Editing a nanobody against a Shewanella avidin

The target is an avidin/streptavidin-family protein from Shewanella denitrificans.

Target sequence: MAMAQELTAMSAWVNQDGSTLYINSINAQGELTGSYINRAAGFACQNSPYPVNGWVFGTAISFSTKWLNSVESCNSITSWSGFYINTGGQGKISTLWQLVVNGSSSPSQILKGQDVFSQTSA

The binder is a nanobody, numbered sequentially along its chain rather than by an antibody scheme.

Starting sequence: DVQLVESGGGLVQPGGSLRLSCAYSGSTSGIIIMDWYRQAPGKERELVAGIVFGLPGTADSTNYADSVKGRFTISRDSAKNTVYLQMNSLKPEDTAVYYCNAFVRTEYGVEQYWGQGTQVTVSS

This is the structural model for those sequences.
Amino acid sequence: MAMAQELTAMSAWVNQDGSTLYINSINAQGELTGSYINRAAGFACQNSPYPVNGWVFGTAISFSTKWLNSVESCNSITSWSGFYINTGGQGKISTLWQLVVNGSSSPSQILKGQDVFSQTSA
Amino acid sequence: DVQLVESGGGLVQPGGSLRLSCAYSGSTSGIIIMDWYRQAPGKERELVAGIVFGLPGTADSTNYADSVKGRFTISRDSAKNTVYLQMNSLKPEDTAVYYCNAFVRTEYGVEQYWGQGTQVTVSS
């Protein structure tokens, strides 16, 4: 599947809060691996890399991280779903995200928001 | 591996300026992000400024803690393998050990490397 040619591996993307998504690889099946460095205010698990896994299909993208690494645990998972576009020569990934804390028992406990990532390297 | 060496710390009066340097060496082609952190006595380490490296010919992306916006500027000189923190209008609350940190891509993911730190003291 050649759909990943619009999104490239070994690329870095910075969002409005200063958090970075690093895309390490996208294979022929569209499977994405990477790392996420969080800098959003109001959430712990900042300033260290968390593993990312997800999918790319053409301009569509999804990825998730479990907030557990050797530094810290925030007992939760965030998933981002979004799309890639190029505007004026600047690549962007616009997403909606959901964060679920371990032990949630109602959809109303799911946190959500929007992140827009701009490409800084590739 | 990446090695980081900070320099430029010292004693300065309030309102003064300092420029910190972080020289990086080793396997530097994998560096994605370099940051300055600081840690005051009895406090948690906090991010001060970060720079996400752009490709050759493209701009870097920078970010700052609210407490330093407008006063501190992070930059780099790739020819000298050095990241700088220009600190202007220094205040006593800026007193801390300042650390350089690098996020480096590897075949297994992203790893962090830290320098030893440089002391900045803002006191009359």
């Amino acid at each position: 599947m050649a759909m990943a040619q619009e999104l490239t591996a070994m690329s870095a993307w910075v969002n409005q809060d200063g958090s970075t998504l690093y895309i390490n690889s996208i294979n022929a099946q569209g499977e994405l691996t990477g790392s996420y460095i969080n800098r959003a205010a109001g959430f712990a698990c900042q300033n260290s890399p968390y593993p990312v896994n997800g999918w790319v299909f053409g301009t569509a993208i999804s990825f998730s991280t479990k907030w557990l690494n050797s530094v810290e645990s925030c007992n939760s998972i965030t998933s981002w779903s979004g799309f890639y576009i190029n505007t004026g020569g600047q690549g962007k990934i616009s997403t909606l995200w959901q964060l679920v804390v371990n032990g949630s028992s109602s959809p109303s406990q799911i946190l959500k928001g929007q992140d827009v990532f701009s490409q800084t390297s590739a | 591996d990446v090695q980081l060496v900070e320099s430029g710390g010292g004693l300065v009066q309030p309102g003064g300026s300092l420029r910190l340097s972080c020289a990086y060496s080793g396997s530097t082609s994998g560096i994605i992000i370099m940051d300055w952190y600081r840690q005051a006595p009895g406090k948690e380490r906090e991010l001060v400024a970060g720079i996400v490296f752009g490709l050759p010919g493209t701009a870097d992306s920078t970010n700052y803690a609210d407490s330093v916006k407008g006063r501190f500027t992070i930059s780099r000189d790739s020819a000298k393998n050095t990241v700088y923190l220009q600190m202007n209008s220094l205040k006593p609350e800026d007193t801390a050990v300042y650390y350089c940190n690098a996020f480096v891509r590897t075949e297994y993911g992203v790893e962090q490397y830290w320098g030893q730190g440089t002391q900045v003291t803002v006191s009359s």

The target's site spans strands bearing M10, A12, V14, T20, Y22, N24 and I37, loops bearing R39, N47 and P49, and the chain's end, S118 to A122. Every structure and binding effect here is computed; nothing is measured. Each mutant is made from and compared with the best design so far, called the reference. Edited positions always belong to the binder.

1. Q: In CDR1, I32 rests on target Y22 and D35 forms a salt bridge with target R39; in CDR2, L55 meets target S121 and A122. Should I32F/D35S/L55I go into affinity maturation? A: No; it is predicted to undermine binding badly, and no reliable pose emerges. Serine cannot keep the salt bridge, a plausible cause, though no edit is isolated.

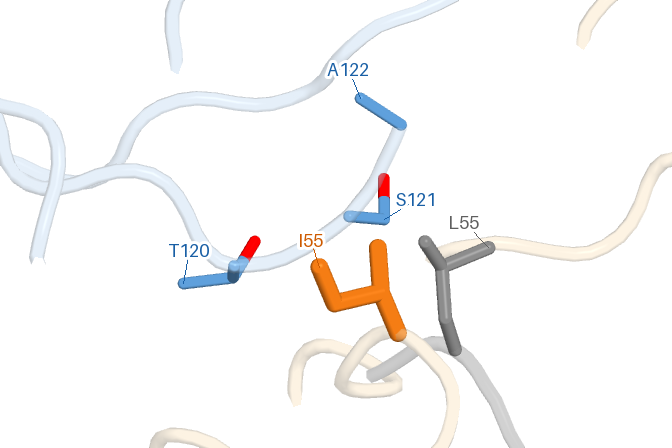
L55I overlaid on the earlier pose near target T120, S121 and A122, with the old side chain gray, the new orange and target residues blue. In every panel, a dashed line is a polar contact in that particular model; the text goes by what most predictions agree on, which may be fewer bonds.

2. Q: I32 and L55 touch the target as before, while T58 in CDR2 has no steady contact. True or false: I32T/L55F/T58F would cost binding. A: True, much predicted binding is lost, and the placement is uncertain. Threonine may offer target Y22 too little nonpolar surface, but either phenylalanine could also be responsible.

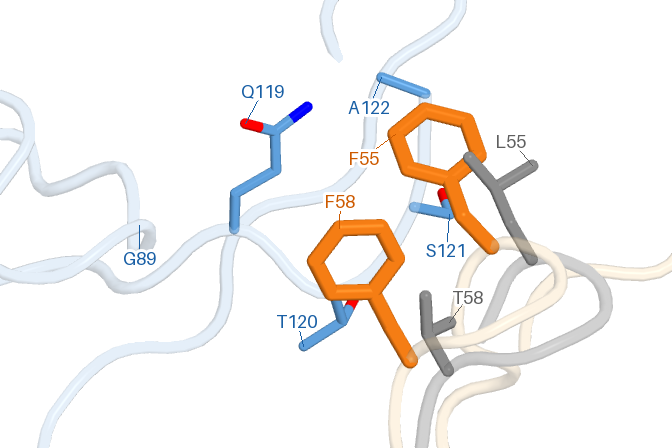
L55F and T58F overlaid on the earlier pose near target Q119 to A122.

3. Q: Comment on whether I32K, replacing the isoleucine against target Y22, favours or disfavours binding. A: It disfavours predicted binding, leaving no dependable pose. This lone edit suggests that a charge is unwelcome on this largely nonpolar patch.

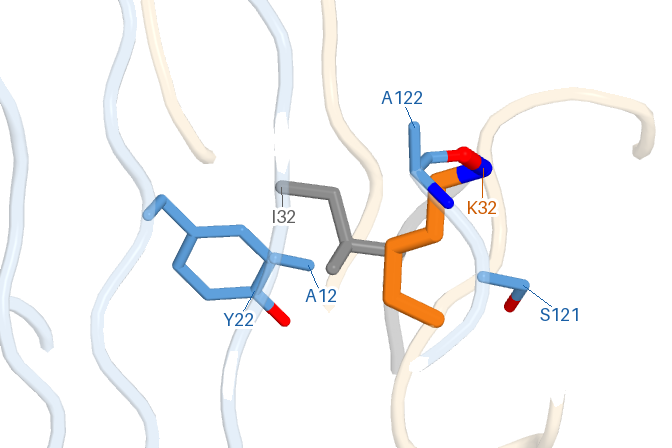
I32K with target A12, Y22, S121 and A122.

4. Q: I32 contacts target Y22, L55 contacts the target's tail, and E111 in CDR3 has no stable partner. After I32L/L55I/E111D, does the binder attach better? A: No, it is modelled to attach far less well, with no trustworthy pose. Each edit preserves chemical class, so shape may matter, but the contacts offer no explanation.

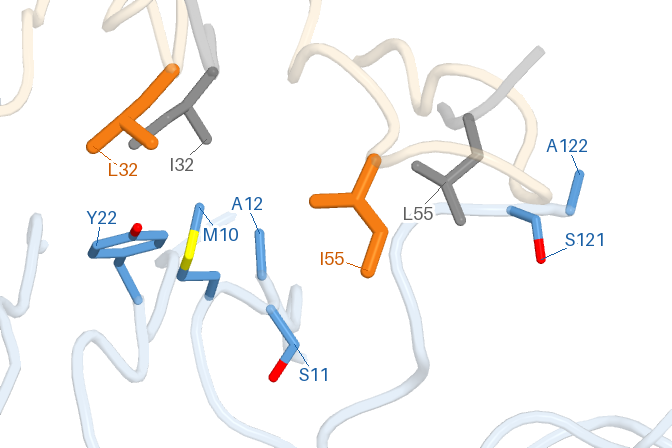
L55I and I32L with target M10, A12, Y22, S121 and A122.

5. Q: I32 touches target Y22, V52 in CDR2 touches target V14 and T120, and F103 in CDR3 covers target I37 and N47 to P49. Would I32F/V52T/F103M be an upgrade? A: Yes, a predicted upgrade, and it becomes the reference. F32 spreads across target A12, T20, Y22 and I37, while T52 keeps only T120 and M103 only I37. In the framework, N63 gains target R39, while Y37 loses target N47 and L47 loses R39. The broader ring at 32 may drive the gain, but it comes with other edits and was also in mutant 1.

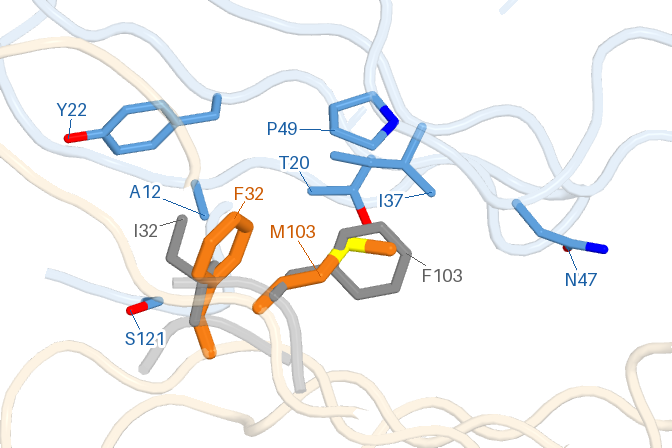
F103M and I32F with target A12, T20, Y22, I37, N47 and P49.

6. Q: T52 touches target T120. L55 now lies along target Q119 to A122, with a backbone hydrogen bond to T120. R105 in CDR3 leans on target Y22 and hydrogen-bonds to S121. Is binding better after T52P/L55I/R105K, or not? A: Not; it is predicted to be far worse, with the pose unresolved. Proline restricts the backbone and might distort CDR2, though blame cannot be assigned.

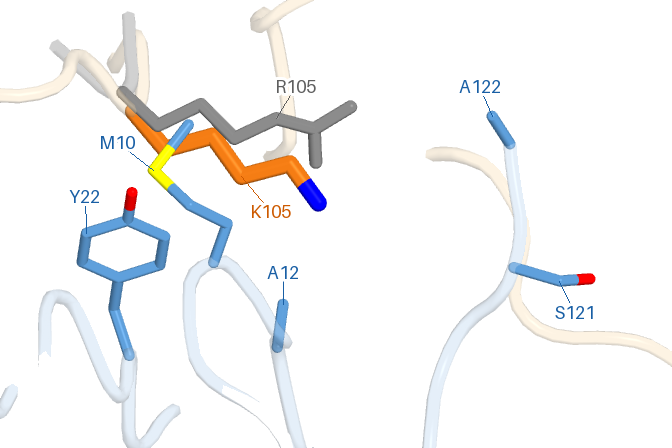
R105K with target M10, A12, Y22, S121 and A122.

7. Q: D35 pairs with target R39, M103 touches target I37, and E107 in CDR3 hydrogen-bonds through its backbone to target N24. Should D35W/M103H/E107T go forward? A: No; computed binding falls sharply and no convincing pose remains. Tryptophan replaces the arginine's charge partner with bulk, and histidine brings polarity beside I37; either might hurt.

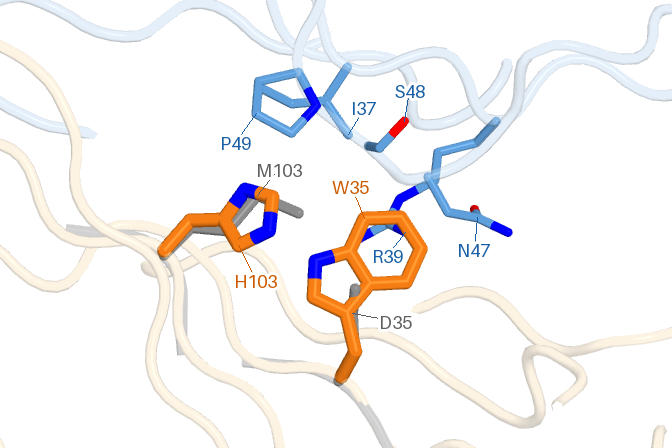
M103H and D35W overlaid on the earlier pose near target I37, R39 and N47 to P49.

8. Q: L55 lines the target's tail, while T106 and G109 in CDR3 only graze the area around target Y22 and N24. True or false: L55D/T106V/G109I would cost binding. A: True, the predicted loss is large and the binder cannot be placed reliably. Aspartate may suit the tail poorly, or replacing flexible glycine may strain CDR3.

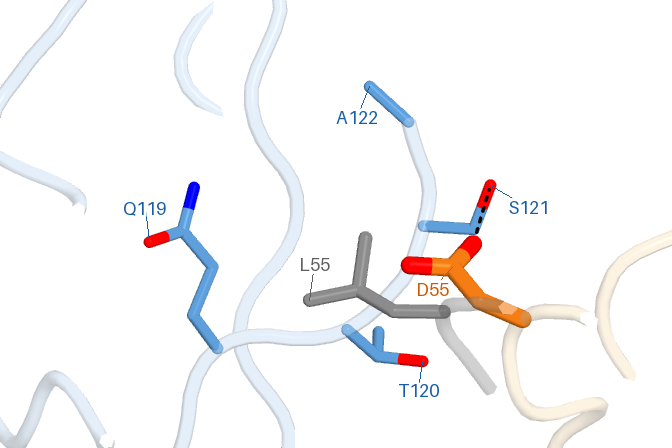
L55D with target Q119 to A122.

9. Q: Does L55K, replacing the leucine along target Q119 to A122, favour or disfavour binding? A: It does neither in the prediction, so the reference stays. K55 touches only target T120 and S121 and loses the backbone bond, while R105 gains a hydrogen bond to the backbone of S121. These changes may offset each other.

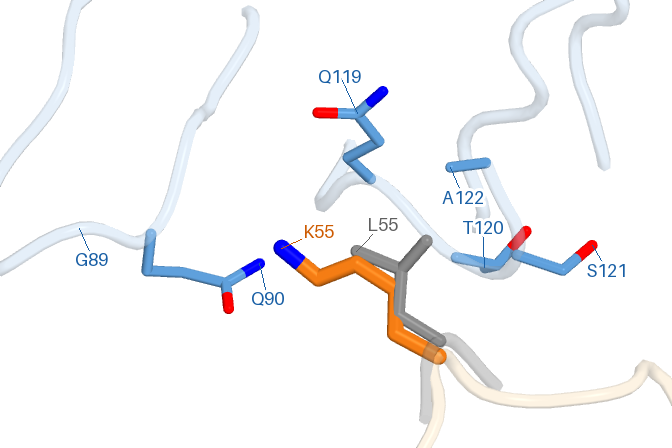
L55K with target G89, Q90 and Q119 to A122.

10. Q: F53 in CDR2 just brushes target T120 and S121. After F53T, does the binder attach better? A: No, it is expected to attach less well. Yet T53 forms hydrogen bonds with target S121, and R105 reaches target M10. The contacts do not explain the loss; perhaps the ring supports the loop's shape.

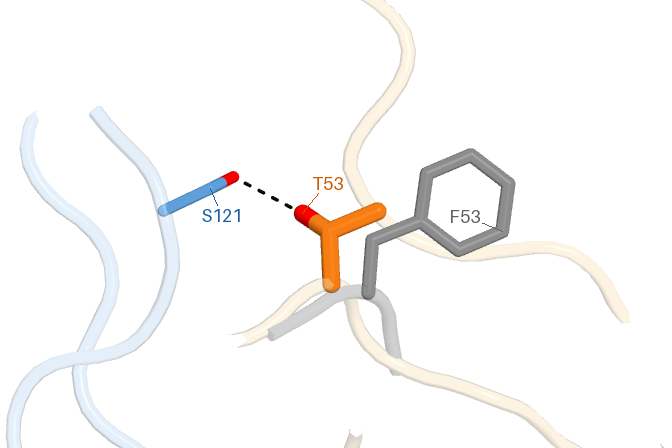
F53T with target S121.

11. Q: T52 meets target T120, T58 has no steady partner, and R105 engages target Y22 and S121. Would T52L/T58D/R105F be an upgrade? A: No, a steep predicted downgrade without a credible pose. A rigid ring may fit poorly where arginine could bend, but the other edits confound that reading.

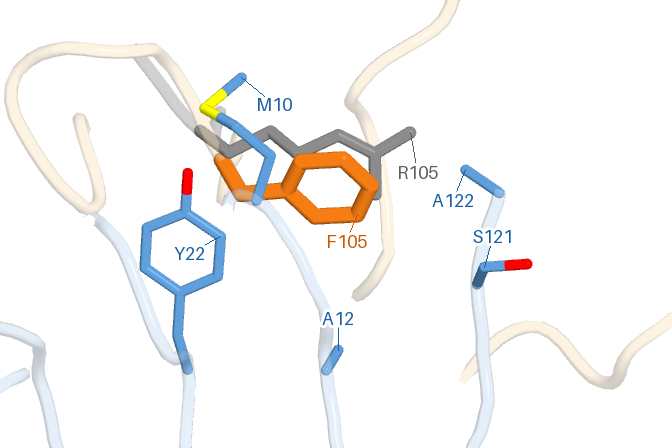
R105F with target M10, A12, Y22, S121 and A122.

12. Q: R105 lies against target Y22 and hydrogen-bonds to S121. Is binding better after R105K alone, or not? A: Better, by prediction, and this is the new reference. K105 keeps Y22, adds target M10 and bonds to the backbone of S121. Its slimmer tip probably fits more easily. The loss in mutant 6 therefore likely involved T52P or L55I.

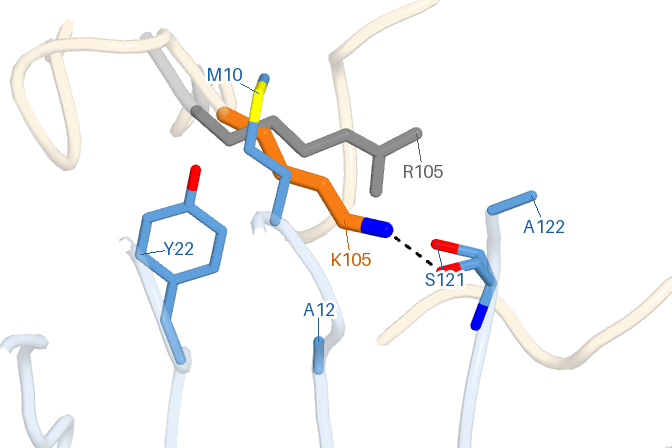
R105K with target M10, A12, Y22, S121 and A122.

13. Q: F53 now shares a backbone hydrogen bond with target S121, L55 touches target Q119 to S121, and K105 engages target M10, Y22 and S121. Should F53W/L55P/K105M go forward? A: Yes; it is predicted to boost binding and becomes the reference. W53 meets target A122, P55 reaches V14 and S118, and M105 nestles among S11, A12, Y22 and A122. Binder G54 takes over the bonding to target S121, T52 trades target T120 for V14, F32 leaves target Y22, and I33 leaves T20. Better nonpolar packing may explain the gain, but no single edit can claim it.

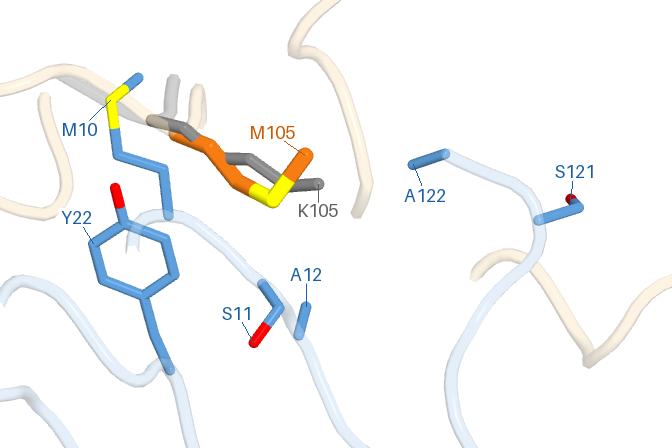
K105M with target M10, S11, A12, Y22, S121 and A122.

14. Q: P56 in CDR2 rests against target S121. True or false: P56L would cost binding. A: False; predicted binding is retained at about the same level, and the reference stays. L56 makes the same contact, suggesting that proline's rigidity is dispensable here.

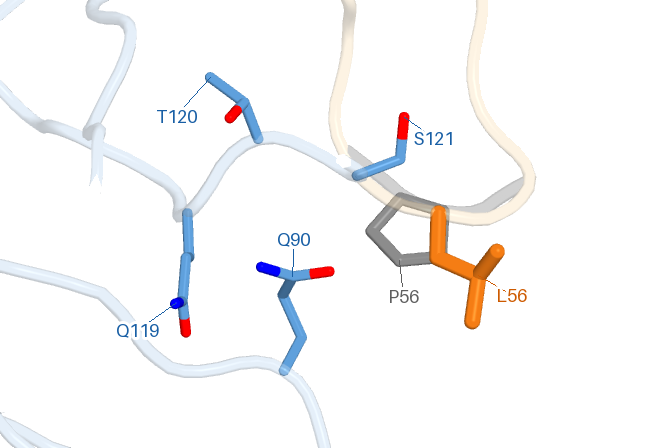
P56L with target Q90 and Q119 to S121.

15. Q: P55 sits against target V14 and S118. Does P55K favour or disfavour binding? A: It strongly disfavours modelled binding. K55 shifts to target Q119 and T120, W53 loses target A122, and both the G54 backbone pairing and the P56 contact with target S121 vanish. Lysine was tolerated in mutant 9, so charge alone is an unlikely cause; this version of the loop probably depends on proline for its shape.

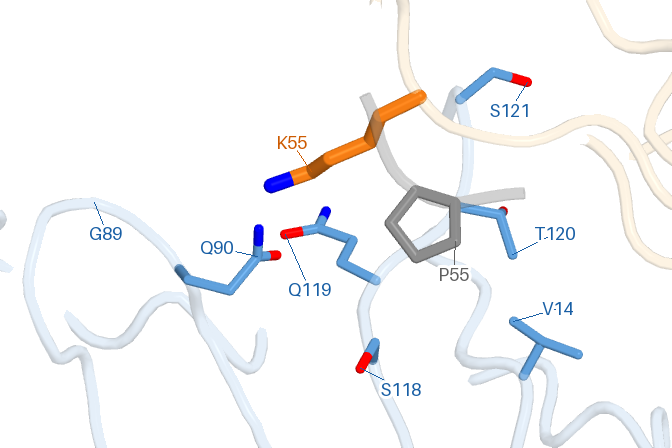
P55K with target V14, Q90 and S118 to S121.

The best design is mutant 13, which carries I32F/V52T/F53W/L55P/F103M/R105M relative to the start. It is predicted to bind far better, and its modelled interface is confident.

Final sequence: DVQLVESGGGLVQPGGSLRLSCAYSGSTSGIFIMDWYRQAPGKERELVAGITWGPPGTADSTNYADSVKGRFTISRDSAKNTVYLQMNSLKPEDTAVYYCNAMVMTEYGVEQYWGQGTQVTVSS

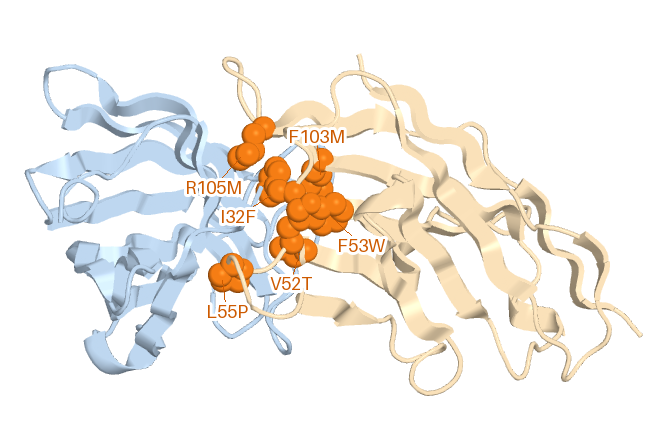
The final complex, with the target pale blue, the binder pale orange and side chains differing from the start as orange spheres.

For this target, the predictions favour nonpolar cover over the strands: an aromatic ring at binder position 32 over target A12, T20 and I37, and flexible methionines at 103, against I37 and P49, and at 105, against A12, Y22 and A122. These arrived in groups, so their individual worth is uncertain. In CDR2 they favour an aromatic residue at 53 and proline at 55, with the G54 backbone bonded to target S121; position 56 accepts proline or leucine. Binder V110 adds cover on target Y22 and P49, and the backbones of T106 and G109 bond to Y22 and N24. An acidic residue at 35, facing target R39, looks worth keeping, though it was replaced only alongside other edits. The predictions argue against lysine at 32, threonine at 53, and lysine in place of proline at 55.